# Antibody Fv variants against a Parapedobacter glutaredoxin domain-containing protein

The target was a glutaredoxin domain-containing protein from Parapedobacter.

Target sequence: MTRIIKFEKNDCAPCNQVSEFLDRRGISYEKVNPFDKPELAIQYKVRTVPTVIVLNQDQETQRIIGFKPEELSALTM

Starting Fv, numbered sequentially along each chain: VH: QVQLQESGPGLVKPSQTLSLTCSFSGFSVGSDSFAGGWIRQPSGKGLEWLAHINGRGPAFYNPSLKSRLTISKDTSKNQVSLKITSVTAADTAVYFCAHLARGQLYFDYWGQGTLVTVSS VL: DIQMTQSTSSLSASVGDRVTITCRASQSISKFLNWYQQKPGKAVKLLIYYASSLQSGVPSRFSGSGSGTDYTLTISSLQQEDFATYFCQQDLRLPLTFGQGTKLEIK

In silico complex, binder last:
Amino acid sequence: MTRIIKFEKNDCAPCNQVSEFLDRRGISYEKVNPFDKPELAIQYKVRTVPTVIVLNQDQETQRIIGFKPEELSALTM
Amino acid sequence: QVQLQESGPGLVKPSQTLSLTCSFSGFSVGSDSFAGGWIRQPSGKGLEWLAHINGRGPAFYNPSLKSRLTISKDTSKNQVSLKITSVTAADTAVYFCAHLARGQLYFDYWGQGTLVTVSS
Amino acid sequence: DIQMTQSTSSLSASVGDRVTITCRASQSISKFLNWYQQKPGKAVKLLIYYASSLQSGVPSRFSGSGSGTDYTLTISSLQQEDFATYFCQQDLRLPLTFGQGTKLEIK
Repeated sequence: MTRIIKFEKNDCAPCNQVSEFLDRRGISYEKVNPFDKPELAIQYKVRTVPTVIVLNQDQETQRIIGFKPEELSALTM
Repeated sequence: QVQLQESGPGLVKPSQTLSLTCSFSGFSVGSDSFAGGWIRQPSGKGLEWLAHINGRGPAFYNPSLKSRLTISKDTSKNQVSLKITSVTAADTAVYFCAHLARGQLYFDYWGQGTLVTVSS
Repeated sequence: DIQMTQSTSSLSASVGDRVTITCRASQSISKFLNWYQQKPGKAVKLLIYYASSLQSGVPSRFSGSGSGTDYTLTISSLQQEDFATYFCQQDLRLPLTFGQGTKLEIK
């Protein structure tokens, strides 16, 4: 039902901060590197990393650009 | 009703392995949303987080105890366990198990604690 | 690591008093701050999460506030059952860390 996609790249400190935030809380997400899958970055219009996209029944309901703990706290459902 | 109950040895000799078990009621340890953990409190001192384990299996540990800790779960017994190897007197404490609220790192339910003394 | 400091180790107060307990983080924790109540021989009780959200079943005389590095727990009218030790805890990042505790005693 809820699907979370995290766009990331290697050697990206704020990407690691987002992963740490999500992993430690048991929040599942898909990792996508835009260089490996540019079609997904185009589809979701992702221009920077980290970017977290939240999909509810395939509809984007939230977009979090950068490491923003206050916004990330809303993903606890 | 939610209830967490710790079970431990009471007394452990230095250099041995301390084993603790927490029985959960009101939560399924096997659920993907489950998270449970351990906190300790030496006599007259503050609380120290030790470890927690999520329903999908990742475990996280306080680096101050490094590789001495192992947290695990037994879904058939609905239990979470903690092992601490190579104990010393510094490991003497009351040990609490606790539940982490869904998707969070705060502890919404705790056990009453069990005292473990490390003494030669 | 993020250190949590409760500068007051004990407070004396009377039933009916307004009491505030403070907690300071060594760096900004973005309201990822929780409050707990501990009484001897009993399970620790969560009071407040995310700085100001009241846990279900906790009396409304308890409230939390703060942002950045500075946080407070307030009991608006102290009751006999509120004499206990209170801990803050940050949950922004691992390791999870607690303040040293503030013991609230009968004056």

All structures and changes in binding were computed predictions, and none was confirmed by measurement.

Step 1. Heavy G103Q and light L92N were made together. Heavy G103, in CDR-H3, had grazed target R25, I27 and T76, while light L92, in CDR-L3, had rested on target P69 and hydrogen-bonded through its backbone to target R25. Applied to the starting design, the pair was predicted to disfavor binding strongly. No reliable pose emerged, and neither mutation could be singled out. The start remained the incumbent.

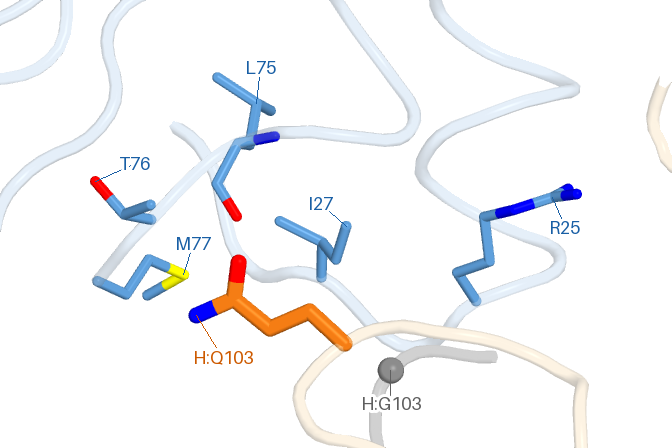
Heavy G103Q near target R25, I27 and T76, with the old side chain gray, the new one orange and target residues blue. The close-ups each come from a single predicted structure, whose polar contacts are dashed; the text follows the consensus of the predictions, so the two can differ.

Step 2. Light R93G removed a CDR-L3 arginine that had only brushed target E20. Against the incumbent, it was predicted to make the Fv a better binder, and it was carried forward. The glycine made just a glancing contact with target R24, so contacts did not explain the gain. Greater backbone freedom, or less positive charge near that arginine, may have helped.

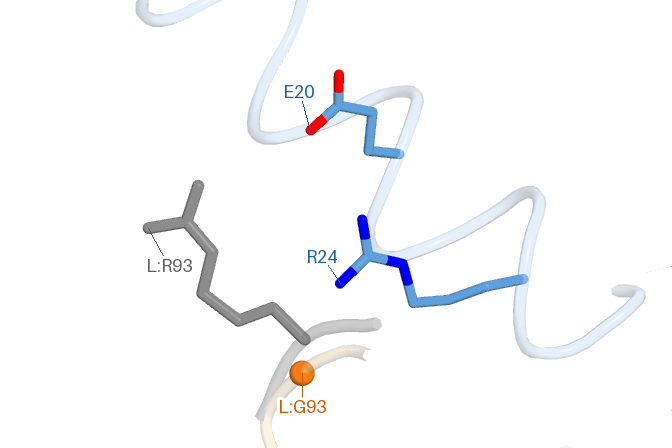
Light R93G with target E20 and R24.

Step 3. Heavy P58R replaced a CDR-H2 proline that had no lasting contact with the target. The computed effect was about neutral for binding, and the incumbent stayed. The arginine only just reached target D23. Elsewhere, light L92 gained packing against target F21 and heavy H52 lost its hydrogen bond to the target R24 backbone, changes that may have offset each other.

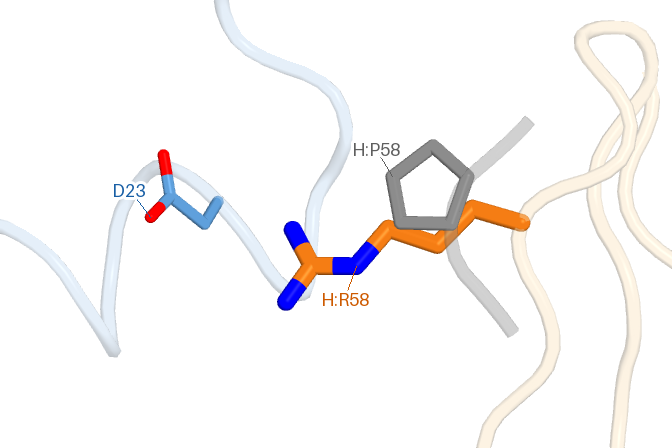
Heavy P58R with target D23.

Step 4. Light L92Q put an amide in place of the leucine that lay against target P69 and bonded through its backbone to target R25. With this mutation, recognition of the target was expected to deteriorate sharply, and it was dropped. The complex could not be modelled with confidence, but the loss suggested that this position needed a nonpolar side chain.

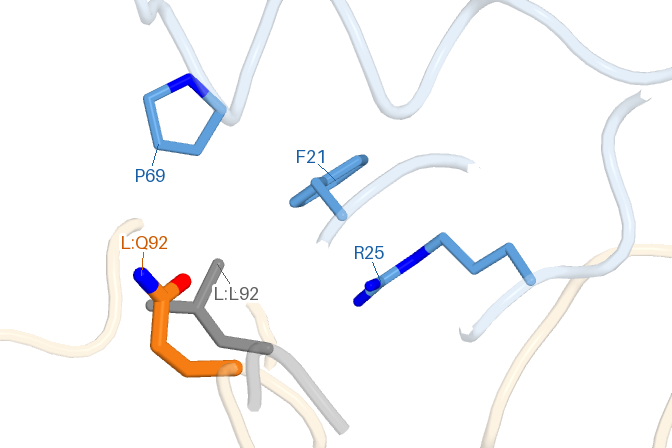
Light L92Q with target F21, R25 and P69.

Step 5. Heavy N54Q was combined with heavy P58R in CDR-H2. The asparagine had hydrogen-bonded to the backbone of target D23, and the proline had made no stable contact. Applied to the incumbent, the pair was predicted to favor binding, and both were kept. Heavy Q54 bonded to the backbones of both target D23 and R24, while heavy R58 packed against target D23 and formed a salt bridge with it. Since heavy P58R alone had been neutral, the longer glutamine probably mattered, either directly or by helping the arginine engage.

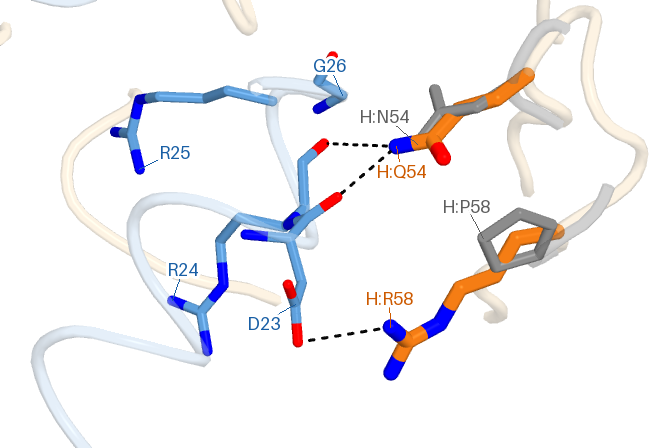
Heavy N54Q and P58R with target D23, R24, R25 and G26.

Step 6. Light L94S shrank a CDR-L3 leucine that had leaned on target R24. The result was predicted to be a better binder and became the incumbent. The serine hardly touched target R24, but the light G93 backbone now hydrogen-bonded to that residue, and heavy F60 gained packing against target D23. Light L92 lost its backbone bond to target R25. The smaller side chain probably let target R24 approach the loop backbone.

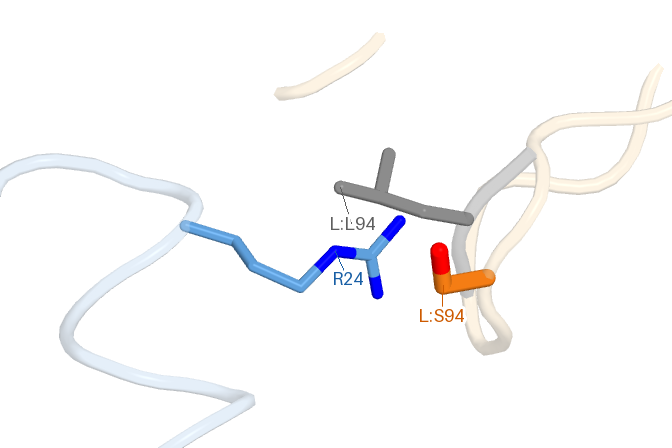
Light L94S with target R24.

Step 7. Heavy Q54D replaced the glutamine that bonded to the backbones of target D23 and R24. The modelled effect was unfavorable for binding, and the glutamine stayed. The aspartate merely skimmed target G26, and heavy R58 no longer packed against target D23. Aspartate is shorter and cannot donate hydrogen bonds to backbone carbonyls, which likely accounted for the loss.

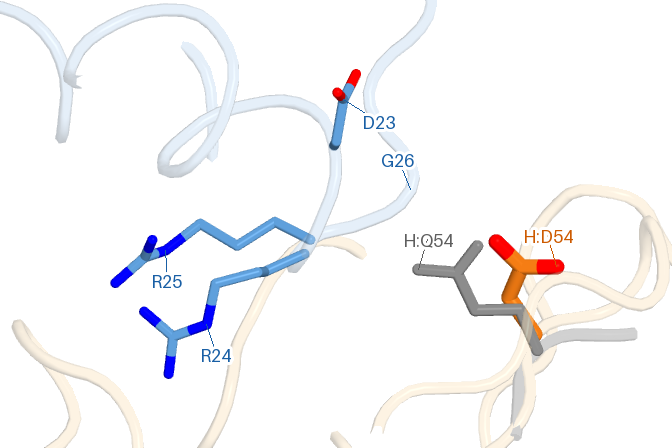
Heavy Q54D with target D23, R24, R25 and G26.

Step 8. Heavy Q104F changed a CDR-H3 glutamine that had hydrogen-bonded to both the backbone and side chain of target T76. Recognition was predicted to deteriorate, and the mutation was set aside. The ring lay against target T76 and M77 but made neither bond. Its bulk may have suited this spot poorly, or covered polar groups without pairing them.

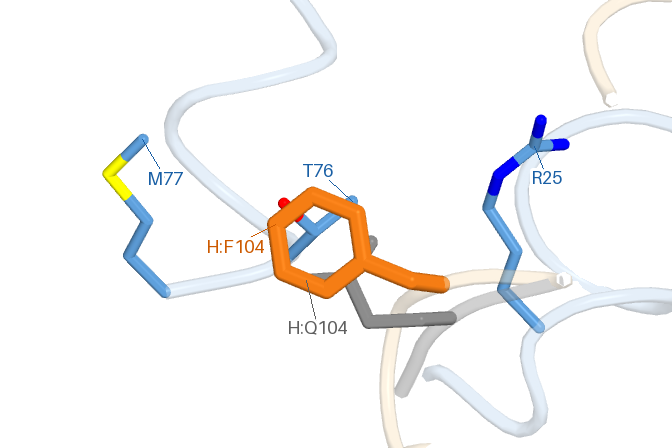
Heavy Q104F with target R25, T76 and M77.

Step 9. Light F32V removed a CDR-L1 ring that had spanned target F21, P69 and S73. Applied to the incumbent, it was computed to disfavor binding and was not kept. Valine reached only target P69, and hydrogen bonds from light Y50 to target S73 and from heavy Q104 to the target T76 backbone disappeared. Light K31 gained a salt bridge with target E70, and heavy Q104 a bond to the target S73 backbone, but these apparently could not replace the ring's broad packing.

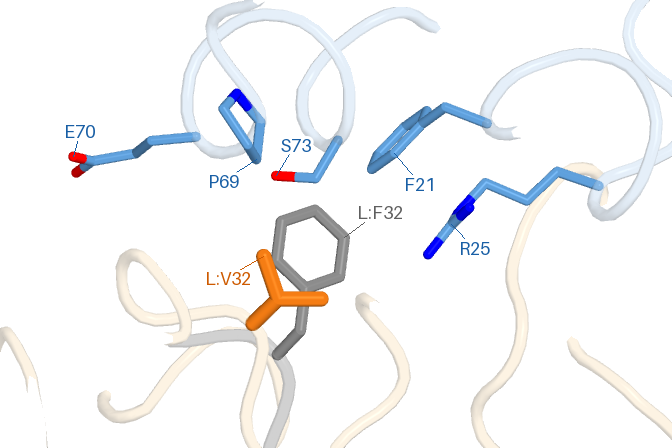
Light F32V with target F21, P69, E70 and S73.

Step 10. Heavy F60K was paired with light S30N. The CDR-H2 phenylalanine had covered target D23 and R24, and the CDR-L1 serine had sat against target E70. The pair was predicted to leave a far poorer binder, and the incumbent stood. No dependable pose was obtained. A lysine beside target R24 could have cost packing and added repulsion, but neither mutation was tried alone.

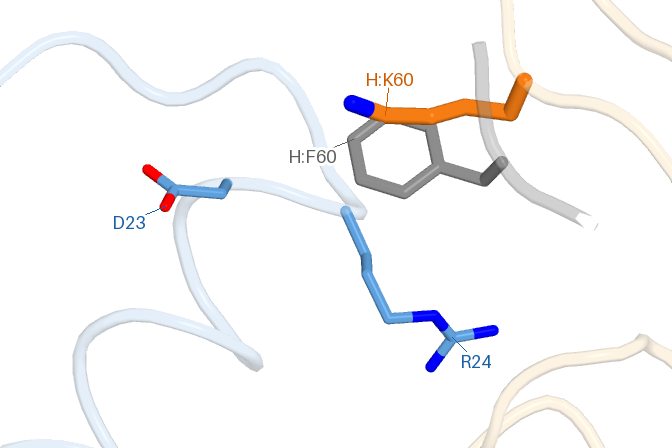
Heavy F60K with target D23 and R24.

Step 11. Light L92N was made alone, at a leucine that by now contacted target F21 and P69 and bonded through its backbone to target R24. The predicted effect was highly unfavorable for binding, and the leucine stayed. Asparagine only grazed target R24, while heavy H52, heavy F60 and light Y50 each lost a contact. Together with step 4, this pointed to the leucine as a hydrophobic anchor, whose removal may have been enough to explain step 1.

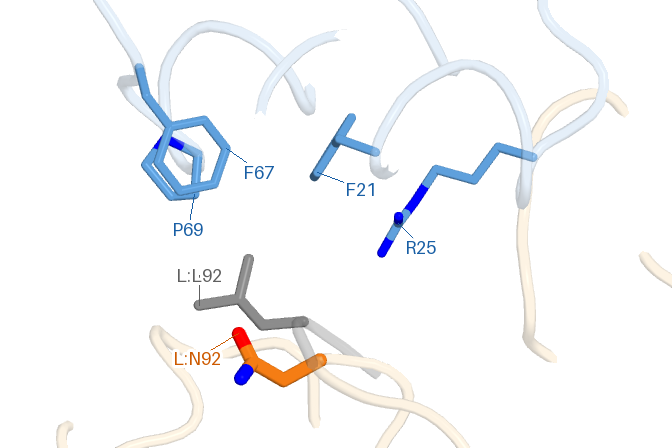
Light L92N with target F21, R25, F67 and P69.

Step 12. Heavy G103W and heavy L105D altered CDR-H3, where the glycine had lightly touched target R25, I27 and T76 and the leucine had lain against target R24 and R25. Recognition was expected to deteriorate greatly, and neither was kept. The tryptophan packed against target T76, and the aspartate formed salt bridges with both arginines. Other contacts also appeared, but light Y50 lost its hold on target S73 and heavy Q104 its bond to the target T76 backbone. Crowding by tryptophan or the cost of burying a charge could have outweighed the new pairings.

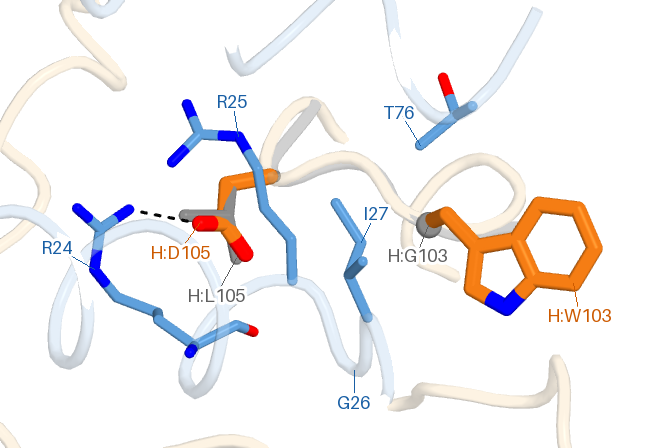
Heavy G103W and L105D with target R24, R25, I27 and T76.

Step 13. Heavy Q104S shortened the glutamine that hydrogen-bonded to target T76. Applied to the incumbent, it was predicted to be roughly binding-neutral and was not adopted. Serine made only faint contact with target R25, T76 and M77. The glutamine's bonds therefore seemed dispensable, and the loss in step 8 more likely came from adding the ring.

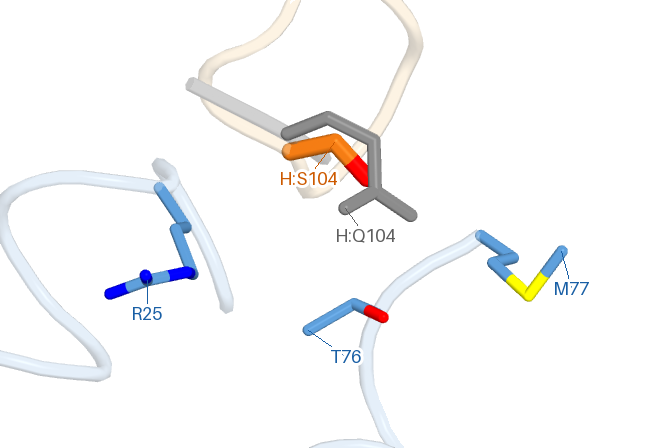
Heavy Q104S with target R25, T76 and M77.

Step 14. Heavy Q54E came with light K31N. The glutamine had bonded to the target D23 and R24 backbones, and the CDR-L1 lysine had scarcely reached target E70. The pair was predicted to make a much poorer binder and was dropped. Heavy E54 kept only marginal contacts and light N31 had no steady ones. Heavy R58 traded its packing and salt bridge with target D23 for a bond to that residue's backbone, and heavy H52 lost its bond to target R24. An acid near target D23, unable to donate hydrogen bonds, was a plausible cause, though this step did not isolate it.

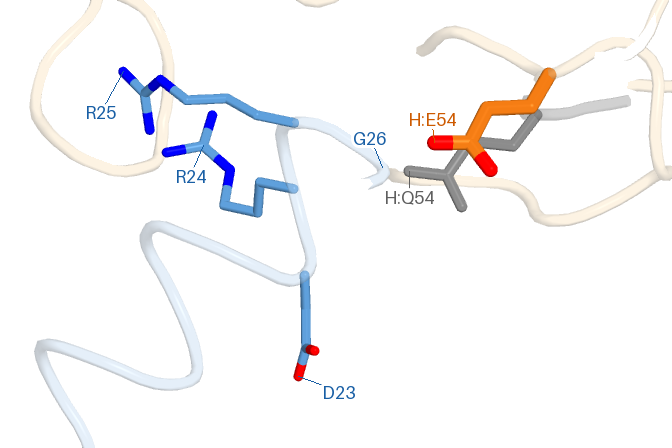
Heavy Q54E with target D23, R24, R25 and G26.

Step 15. Light S94I enlarged the serine that just brushed target R24. The computed effect was unfavorable for binding, and the serine stayed. Isoleucine packed against target R24, but the backbones of light L92 and G93 lost their hydrogen bonds to it. As in step 6, bulk here seemed to keep the arginine from the loop backbone.

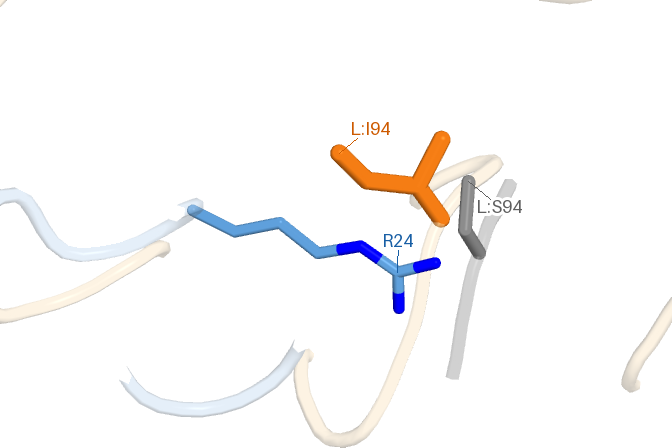
Light S94I with target R24.

Step 16. Light S30Y and light S94I replaced serines that had, respectively, rested on target E70 and grazed target R24. Recognition was predicted to deteriorate, and the incumbent held. Tyrosine packed against target P69 instead, and isoleucine against target R24. The loop's backbone bonds to target R24 were again lost, while light L92 left target F21 and regained its bond to target R25. Light S94I alone had also scored as a loss, so the tyrosine offered no evident rescue.

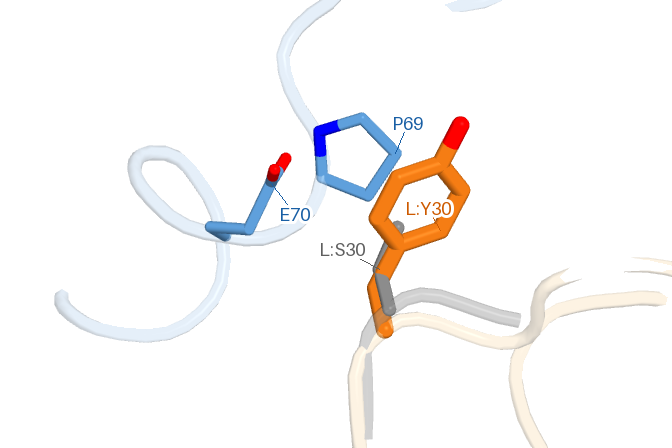
Light S30Y with target P69 and E70.

Step 17. Heavy L105F enlarged the leucine lying against target R24 and R25. Applied to the incumbent, it was predicted to disfavor binding severely and was rejected. There was no trustworthy pose from which to read contacts. The rigid ring may have been too large for the space beside the arginines.

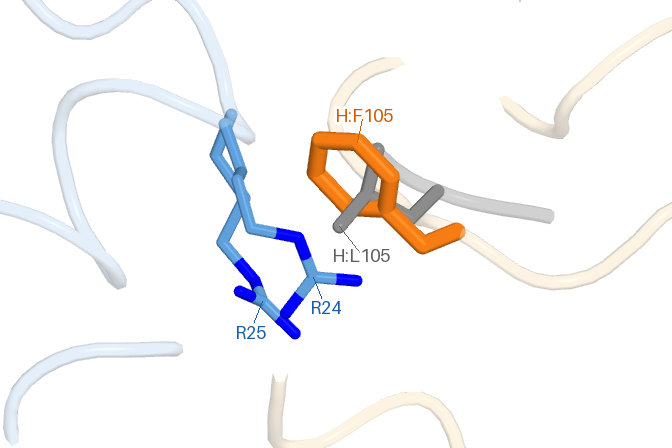
Heavy L105F with target R24 and R25.

Step 18. Light K31N alone replaced the lysine at the fringe of target E70. It was predicted to leave an essentially unchanged binder, and the incumbent stayed. Asparagine made no persistent contact, while light S30 gained a hydrogen bond to target E70. This implicated heavy Q54E as the main cause of the loss in step 14.

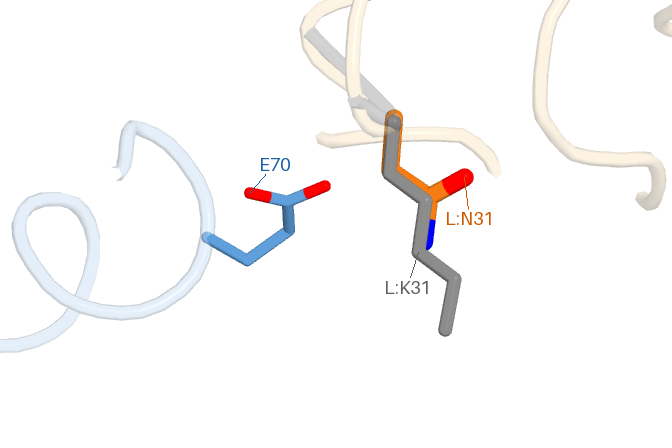
Light K31N with target E70.

The best design overall was the incumbent from step 6, carrying heavy N54Q and P58R with light R93G and L94S. Its predicted binding was far better than that of the start, and its interface was modelled with confidence.

Final Fv: VH: QVQLQESGPGLVKPSQTLSLTCSFSGFSVGSDSFAGGWIRQPSGKGLEWLAHIQGRGRAFYNPSLKSRLTISKDTSKNQVSLKITSVTAADTAVYFCAHLARGQLYFDYWGQGTLVTVSS VL: DIQMTQSTSSLSASVGDRVTITCRASQSISKFLNWYQQKPGKAVKLLIYYASSLQSGVPSRFSGSGSGTDYTLTISSLQQEDFATYFCQQDLGSPLTFGQGTKLEIK

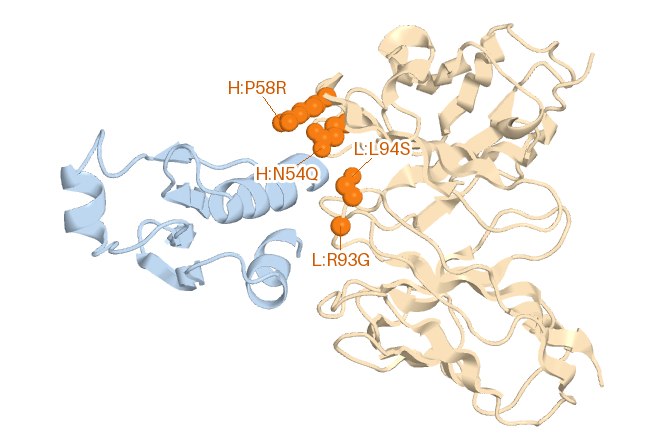
The whole final complex, with the target pale blue, the binder pale orange and side chains that differ from the start as orange spheres.

The predictions favored a binder that held target D23, R24 and R25 while covering the patch formed by target F21, P69 and S73. On the heavy chain, they favored a long, neutral hydrogen-bond donor at 54, paired with arginine at 58, and leucine at 105 against the target arginines. Heavy H52 and F60 also contacted this stretch, though neither was varied alone. On the light chain, they favored an aromatic ring at 32 and leucine at 92 over the patch, with light Y50 bonding to target S73. Small residues at light 93 and 94 appeared to open the loop backbone to target R24. Heavy 104 tolerated serine, and light 31 tolerated asparagine.

The predictions disfavored acids at heavy 54, phenylalanine at heavy 104 or 105, amides at light 92, valine at light 32 and bulky aliphatic residues at light 94. Larger residues at heavy 103, aspartate at heavy 105 and lysine at heavy 60 appeared only in losing pairs, so they remained suspect without being individually ruled out.